Fitting a helical minibinder to a viral lysozyme

This site on a viral lysozyme poses a problem of mixed chemistry. Exposed leucines, prolines and a phenylalanine lie among acidic and basic side chains, so a binder must cover greasy surface while leaving each polar group a partner or access to water. All structures and effects on binding described here are computed, not measured.

Target sequence: MYTQLKERIKQHEGFRRSIYSDSLGFATIGYGHLVLPTDNFVEGVEYTKEELDAVFDNDFQIALTSAQELLEEIEVPETVLGVIVEMCFQLGKPRVMKFKKMWAAIEQQDWNTAANEMIDSAWHKQTTSRCEELAETMRSA

Starting binder sequence: QLEKIITFLRGYRDWYREALKRLRKLKEKKKKAKKKKDDDSDDEIDDLSIKIESSEDRIEHMEILYERDLFKLLAQ

Predicted complex (target, then binder):
Amino acid sequence: MYTQLKERIKQHEGFRRSIYSDSLGFATIGYGHLVLPTDNFVEGVEYTKEELDAVFDNDFQIALTSAQELLEEIEVPETVLGVIVEMCFQLGKPRVMKFKKMWAAIEQQDWNTAANEMIDSAWHKQTTSRCEELAETMRSA
Amino acid sequence: QLEKIITFLRGYRDWYREALKRLRKLKEKKKKAKKKKDDDSDDEIDDLSIKIESSEDRIEHMEILYERDLFKLLAQ
Repeated sequence: MYTQLKERIKQHEGFRRSIYSDSLGFATIGYGHLVLPTDNFVEGVEYTKEELDAVFDNDFQIALTSAQELLEEIEVPETVLGVIVEMCFQLGKPRVMKFKKMWAAIEQQDWNTAANEMIDSAWHKQTTSRCEELAETMRSA
Repeated sequence: QLEKIITFLRGYRDWYREALKRLRKLKEKKKKAKKKKDDDSDDEIDDLSIKIESSEDRIEHMEILYERDLFKLLAQ
């Protein structure tokens, strides 16, 4: 059901078969997966795409659940749900929740304002192209 | 069993210690950059502010993952 959204996220996150440090210094592997203390990944070991796809599917489910929780009681087009899911995947639920002006616009079905608020953010400075692509999808809802 | 719970808690404790250490270092760098107060310092201050906020958000997100994983462990 979410095949195209998953492929879009995978494209933006990239794919690494061994542990690396992200821009904040946190251990990361696969498709942008933050290595958890309960994971058993070992430095210097290359893991299979199949193993890391399974990890991605779990991370995607967390993001989907997060997006659904944030959108509870708000009717939105499927494309807007996809935007929120990808934001939750990249940024985490707590950060997406802090986009108060974006959320106010979404509650008013004002997709243009919601997109503008996505652009007016530190997120836009951090990942400019990704943020602009998602804002355009939001604007076009 | 208690041994699994202790291992789980120690793993997350160690993660948080390291994350907070890195956050403190970022805040220290920002403080030093503010003392310079030149044009290069303004760009550095902006970059550090973004990293600090992102690090704080990552730590908050880990608290959600921690609670979910703890709940799963206790339900076993």

The 76-residue binder meets the target with two helices. Each mutant is made from, and compared with, the best design so far, called the template.

What is the verdict on Y12M: tighter, looser or the same binding? Looser, by prediction. Tyr12, in the binder's first helix, rests against target Pro37. Methionine also reaches that proline, but binder Trp15 loses touch with it, suggesting that the aromatic ring helps organise this patch. The template keeps tyrosine.

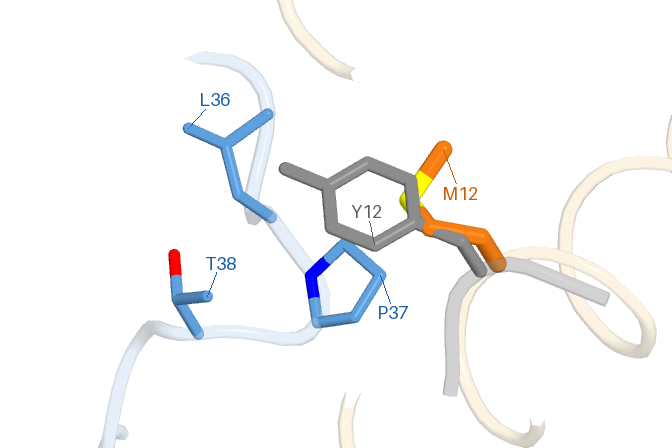
Y12M beside target Leu36, Pro37 and Thr38, with the old side chain in gray, the new one in orange and target residues in blue. The close-ups each come from a single predicted structure, whose polar contacts are dashed; the text goes by what most predictions agree on, which may be fewer bonds.

Does R58K favour binding or disfavour it? It is predicted to favour it. At this second-helix position, lysine keeps arginine's salt bridge to target Asp22 and its packing against Phe26 and Leu34, while binder Arg22 gains a hydrogen bond to the backbone of target Leu24. The slimmer cation may let the neighbouring groups settle better. This mutant becomes the template.

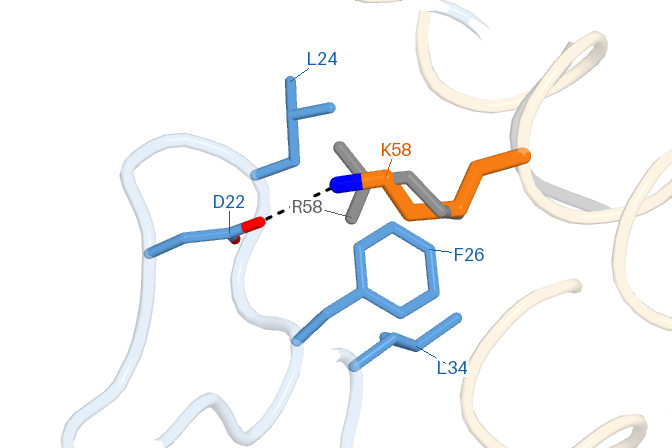
R58K with target Asp22, Leu24, Phe26 and Leu34.

Could you tell me whether S41A with I50V tends to improve or spoil binding? The pair seems to do neither in the model. Binder position 41 has no lasting contact with the target as serine or alanine. Further along the second helix, Ile50 touches target Lys125 and Gln126, whereas the shorter valine reaches only Gln126. Neither swap is kept.

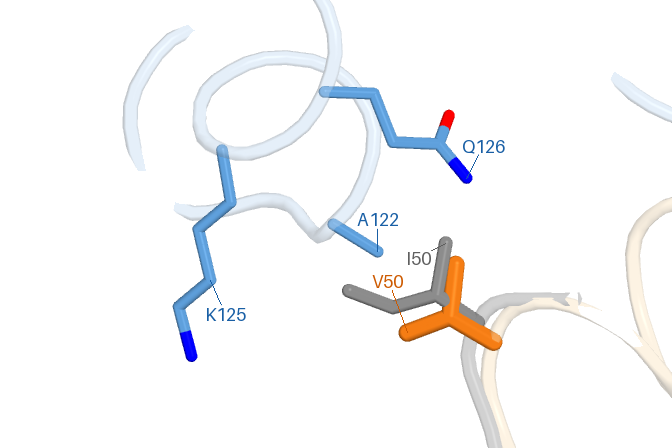
I50V with target Ala122, Lys125 and Gln126.

Would E53L be a gain or a loss for binding? A large predicted loss. Binder Glu53 only grazes target Ala122, yet with leucine there the binder cannot be placed reliably on the target. So slight a contact does not explain the result, though the negative charge may matter near the target's basic residues. Glutamate stays.

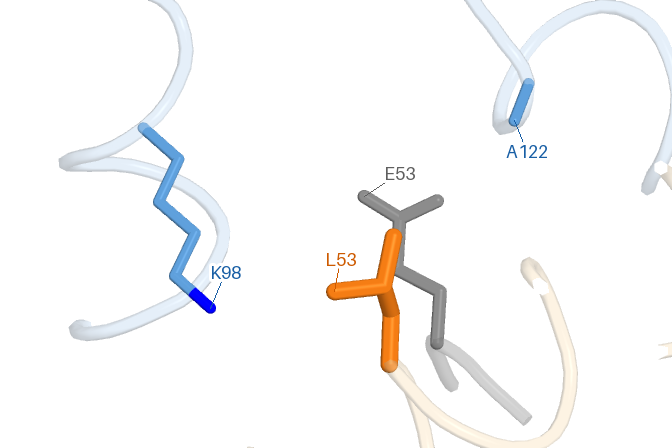
E53L with target Lys98 and Ala122.

What do K51F and M62H together do to the interaction? They are predicted to loosen it greatly. Phenylalanine at binder position 51 lies against target Leu24, as lysine does. Binder Met62 nestles against target Leu34 and Leu36, but histidine merely brushes Leu36 and Pro37. In the first helix, Trp15 loses target Leu34 and Pro37, and Arg22 loses its bond to the target's Leu24 backbone. A polar ring may suit this greasy patch poorly, but neither swap is tested alone, and both are dropped.

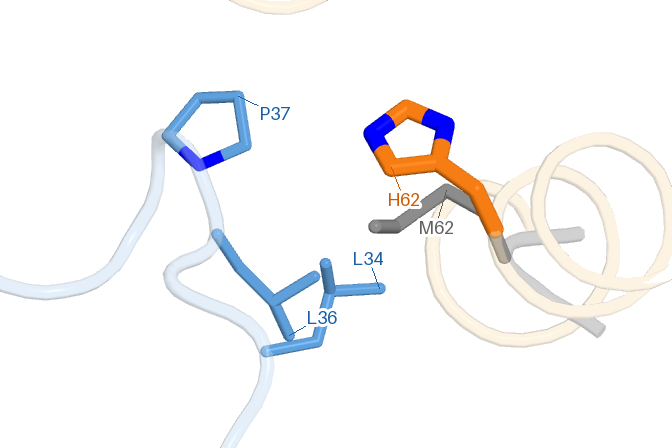
M62H with target Leu34, Leu36 and Pro37.

Is binding tighter, looser or the same with I50V alone? About the same, as computed. Here valine touches both target Lys125 and Gln126, just as isoleucine does, so the extra methyl group appears dispensable. The template retains Ile50.

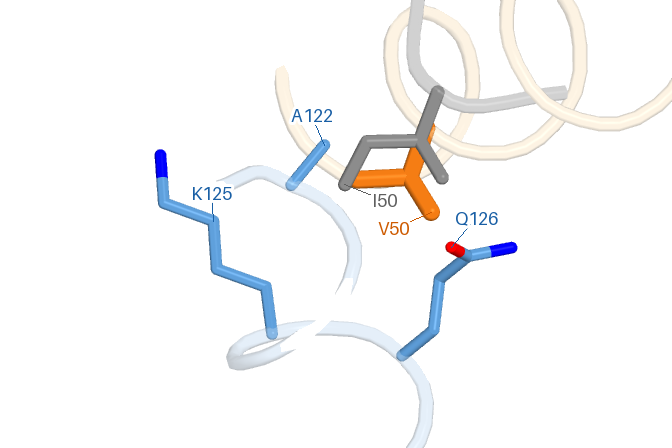
I50V beside target Ala122, Lys125 and Gln126.

Does S54G with H61K favour binding or disfavour it? The prediction strongly disfavours the pair. In the template, Ser54 touches target Leu24 and hydrogen-bonds to Gln126, while binder His61 lies against target Gly92. The mutant has no dependable bound arrangement. Glycine removes a hydroxyl and can destabilise a helix, and lysine adds charge near a basic stretch of the target, but this mutant cannot separate those possibilities. Neither swap goes forward.

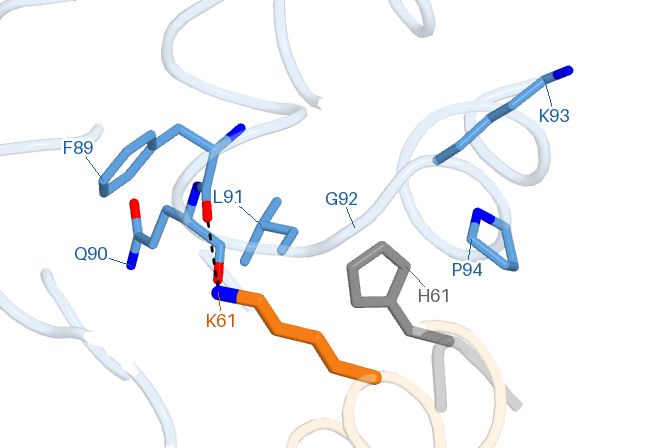
H61K with the target stretch from Phe89 to Pro94.

Could you say whether I64Q tends to improve or spoil binding? It seems to do neither to predicted binding. Binder Ile64, late in the second helix, leans on target Lys93 and Pro94. Glutamine keeps the proline contact and trades the other for a hydrogen bond to target Ser66. Elsewhere, binder Met62 gains target Pro37 and binder Asp69 stops packing against target Thr38. These changes may cancel, and the template stands.

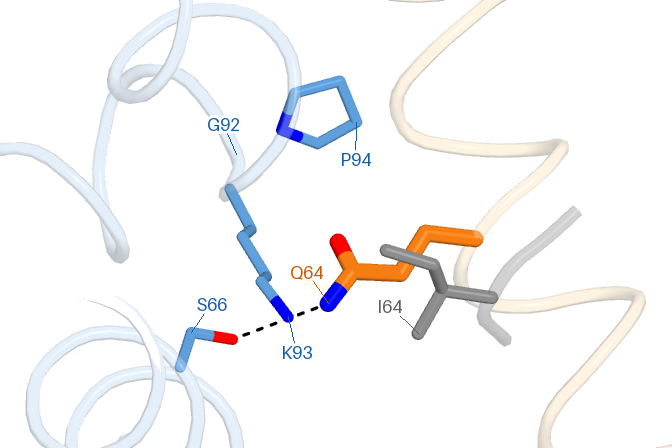
I64Q with target Ser66, Gly92, Lys93 and Pro94.

Would I64Q together with L65Y be a gain or a loss? A predicted gain. Tyrosine preserves leucine's packing against target Leu36 and Ile62 and adds a hydrogen bond to Asp59, suiting a greasy patch with an acidic rim. Binder Gln64 bonds to target Ser66 and the Lys93 backbone while touching Lys93 and Pro94. Binder His61 and Met62 pick up target Leu91 and Pro37 respectively, though binder Ile50 leaves target Lys125. Since I64Q alone changes little, the benefit probably comes from tyrosine or from the combination. Both swaps enter the template.

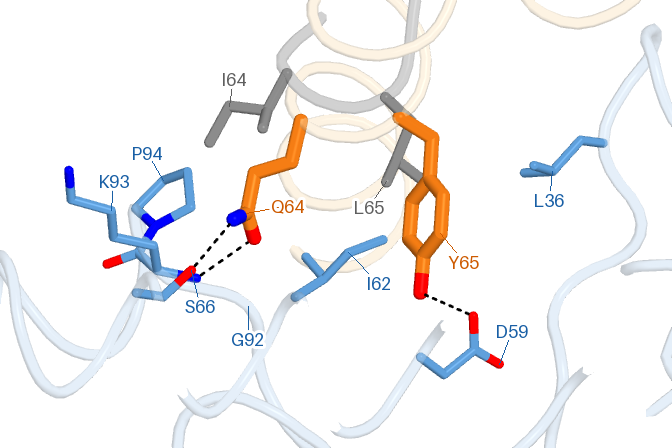
I64Q and L65Y with target Leu36, Asp59, Ile62, Ser66, Lys93 and Pro94.

What does Y12W do to the interaction? Nothing notable; the modelled interaction holds. The larger ring covers target Leu36 as well as Pro37, and binder Lys58 and Ile59 gain target Leu24 and Phe26 respectively. Against that, binder Trp15, Met62 and Gln64 lose their respective packing with target Leu34, Pro37 and Lys93. The added bulk seems only to redistribute contact, so Tyr12 remains.

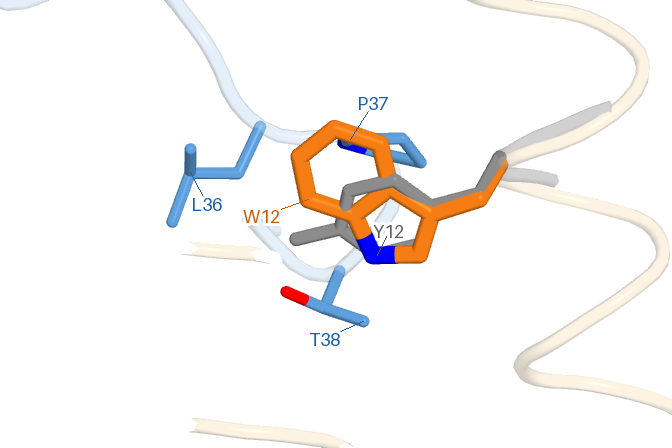
Y12W with target Leu36, Pro37 and Thr38.

What is the verdict on K51R: tighter, looser or the same? Much the same, by prediction. Either side chain lies along target Leu24, presumably through its hydrocarbon stem, and arginine's head finds no new partner. The template keeps Lys51.

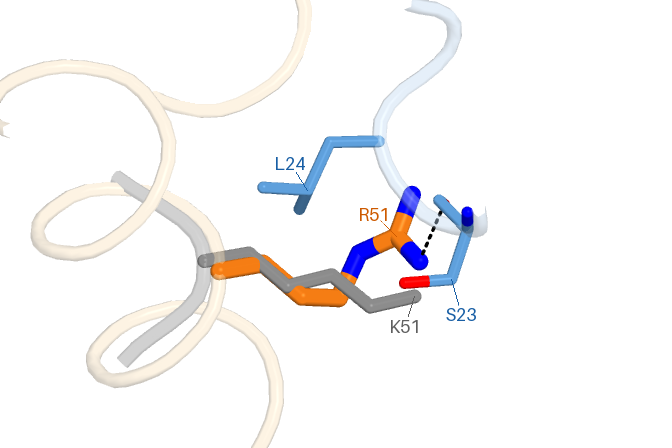
K51R with target Ser23 and Leu24.

Does K58W favour binding or disfavour it? It disfavours it in the model. Tryptophan still meets target Phe26 but cannot replace lysine's salt bridge to Asp22. Packing also lapses between binder Met62 and target Pro37, and between binder Gln64 and target Lys93. A flexible positive side chain appears to fit here better than a broad ring, and Lys58 stays.

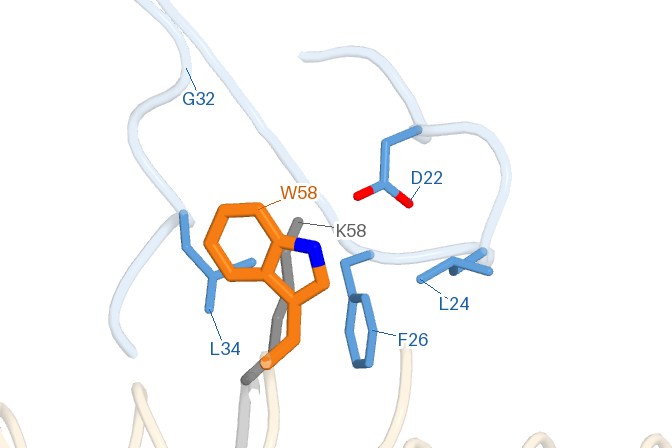
K58W with target Asp22, Leu24, Phe26, Gly32 and Leu34.

Could you tell me whether Y65Q tends to improve or spoil binding? It tends to spoil predicted binding. Glutamine holds on to target Leu36 but gives up tyrosine's contact with Ile62 and its hydrogen bond to Asp59, and binder Gln64 no longer leans on target Lys93. Polarity alone seems insufficient without the ring's surface and reach. Tyr65 is retained.

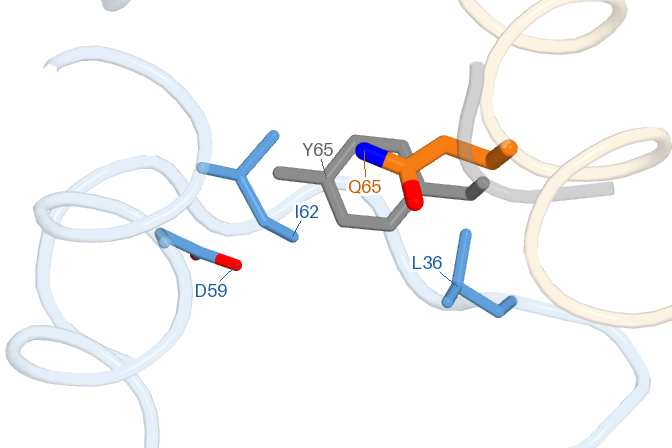
Y65Q with target Leu36, Asp59 and Ile62.

Would D57Q be a gain or a loss for binding? A gain, as computed. Binder Asp57, in the second helix, forms a salt bridge with target Arg95. Glutamine gives that up but still lies against Arg95, and it both touches target Leu91 and hydrogen-bonds to its backbone. Binder Glu53 now pairs with Arg95 and settles against target Ala122, and binder Ile50 regains target Lys125, although binder Glu60 and Gln64 lose packing with target Pro94 and Lys93 respectively. With other acids available to the arginine, the aspartate may be a surplus charge. This mutant becomes the template.

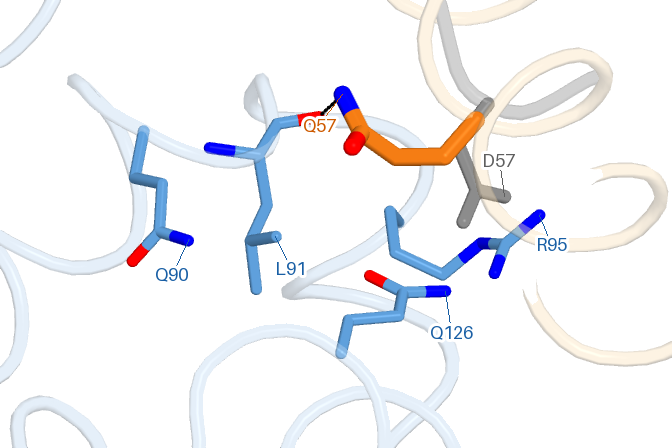
D57Q with target Gln90, Leu91, Arg95 and Gln126.

What does Q57G do to the interaction? Nothing notable; it is predicted to hold. Glycine loses the backbone hydrogen bond and only skims target Leu91 and Arg95. Binder Glu60 regains target Pro94 but loses its salt bridge to Arg95. This tolerance suggests that the benefit of D57Q owes more to removing aspartate than to glutamine's own contacts. The template keeps Gln57.

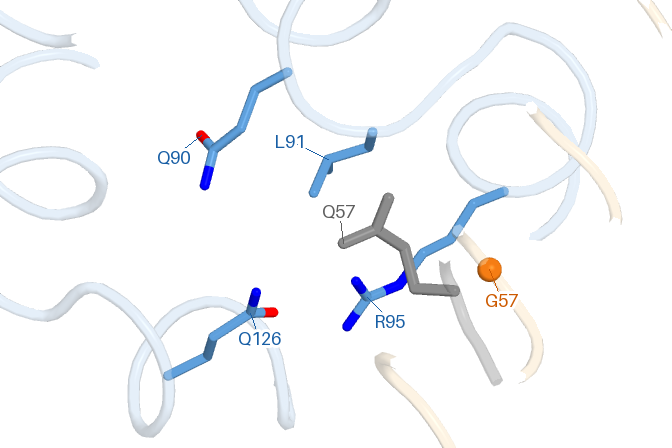
Q57G with target Gln90, Leu91, Arg95 and Gln126.

Is binding tighter, looser or the same with H61K alone? About the same in the model. Histidine touches target Leu91 and Gly92, while lysine keeps Gly92 and hydrogen-bonds to the Phe89 backbone. Meanwhile binder Gln57 loses its bond to target Leu91. This even trade casts suspicion on S54G in the earlier pair, though the template has changed since then. His61 stays.

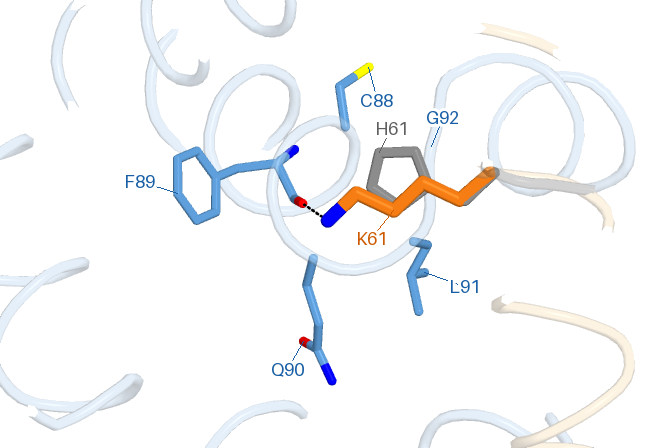
H61K with the target stretch from Cys88 to Gly92.

Does E53T with K58E favour binding or disfavour it? It is predicted to disfavour it heavily. In the template, Glu53 pairs with target Arg95 and touches Ala122, while binder Lys58 pairs with target Asp22 and touches Phe26. The mutant cannot be positioned with any certainty. The swaps remove the charges needed for both bridges and would set an acid facing Asp22, a plausible cause, although their separate shares are unknown. Both are discarded.

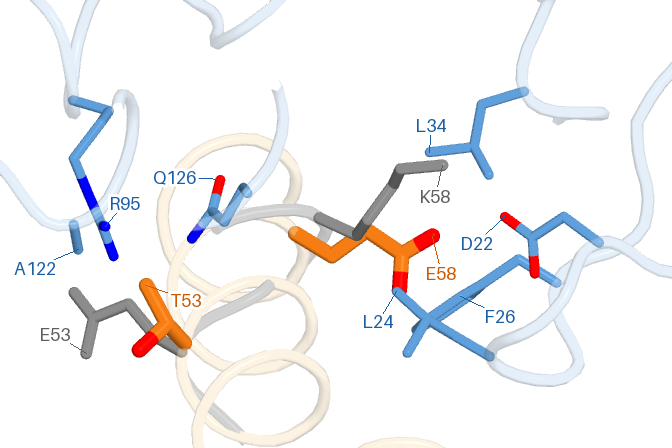
K58E and E53T, laid onto the template's pose, with target Asp22, Leu24, Phe26, Leu34, Arg95, Ala122 and Gln126.

Could you say whether D40E tends to improve or spoil binding? It seems to do neither, by prediction. Binder position 40 lies in the second helix away from the interface, and neither acid makes lasting contact with the target. The template is unchanged.

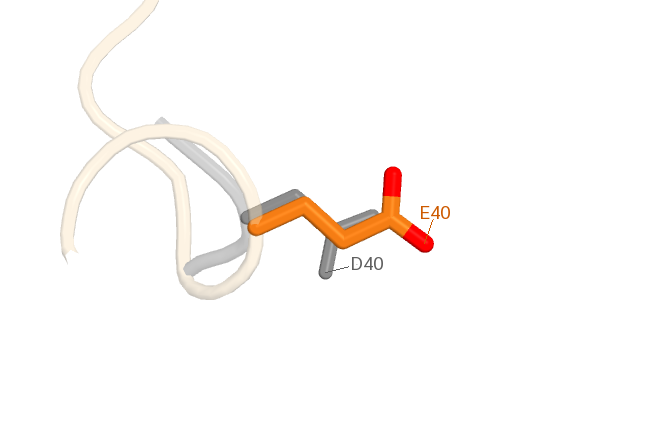
D40E, with no target residue close enough to be drawn.

The best design overall carries D57Q, R58K, I64Q and L65Y. Its predicted binding is far better than that of the starting design, and its interface is modelled with confidence.

Final binder sequence: QLEKIITFLRGYRDWYREALKRLRKLKEKKKKAKKKKDDDSDDEIDDLSIKIESSEQKIEHMEQYYERDLFKLLAQ

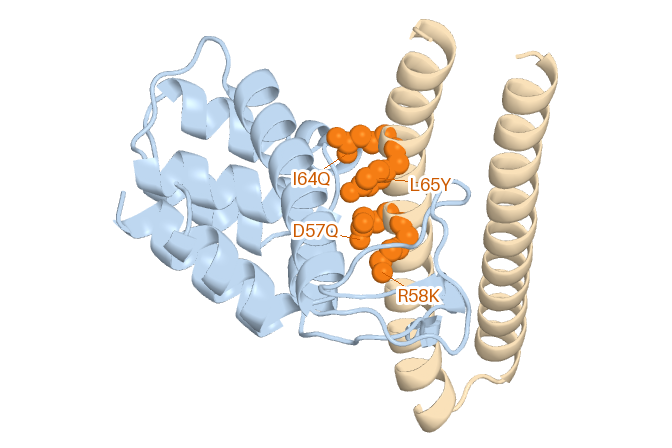
The whole final complex, with the target in pale blue, the binder in pale orange and the side chains that differ from the start as orange spheres.

What, then, does this target want from a binder? The predictions favour nonpolar cover for target Phe26, Leu34, Leu36 and Pro37, supplied by binder Trp15, Met62 and an aromatic ring at position 12. At binder position 65 they favour tyrosine, which spans target Leu36 and Ile62 and reaches Asp59, here accompanied by binder Gln64. They also favour well-placed charges: lysine at binder position 58 facing target Asp22, glutamate at 53 near target Arg95, and a neutral residue in place of aspartate at 57.

Binder positions 40, 41, 50, 51 and 61 each tolerate a modest swap without predicted benefit. The changes to avoid are methionine at 12, leucine at 53, tryptophan at 58 and glutamine at 65. On the less direct evidence of paired swaps, the predictions also argue against glycine at 54, an acid at 58 and histidine at 62.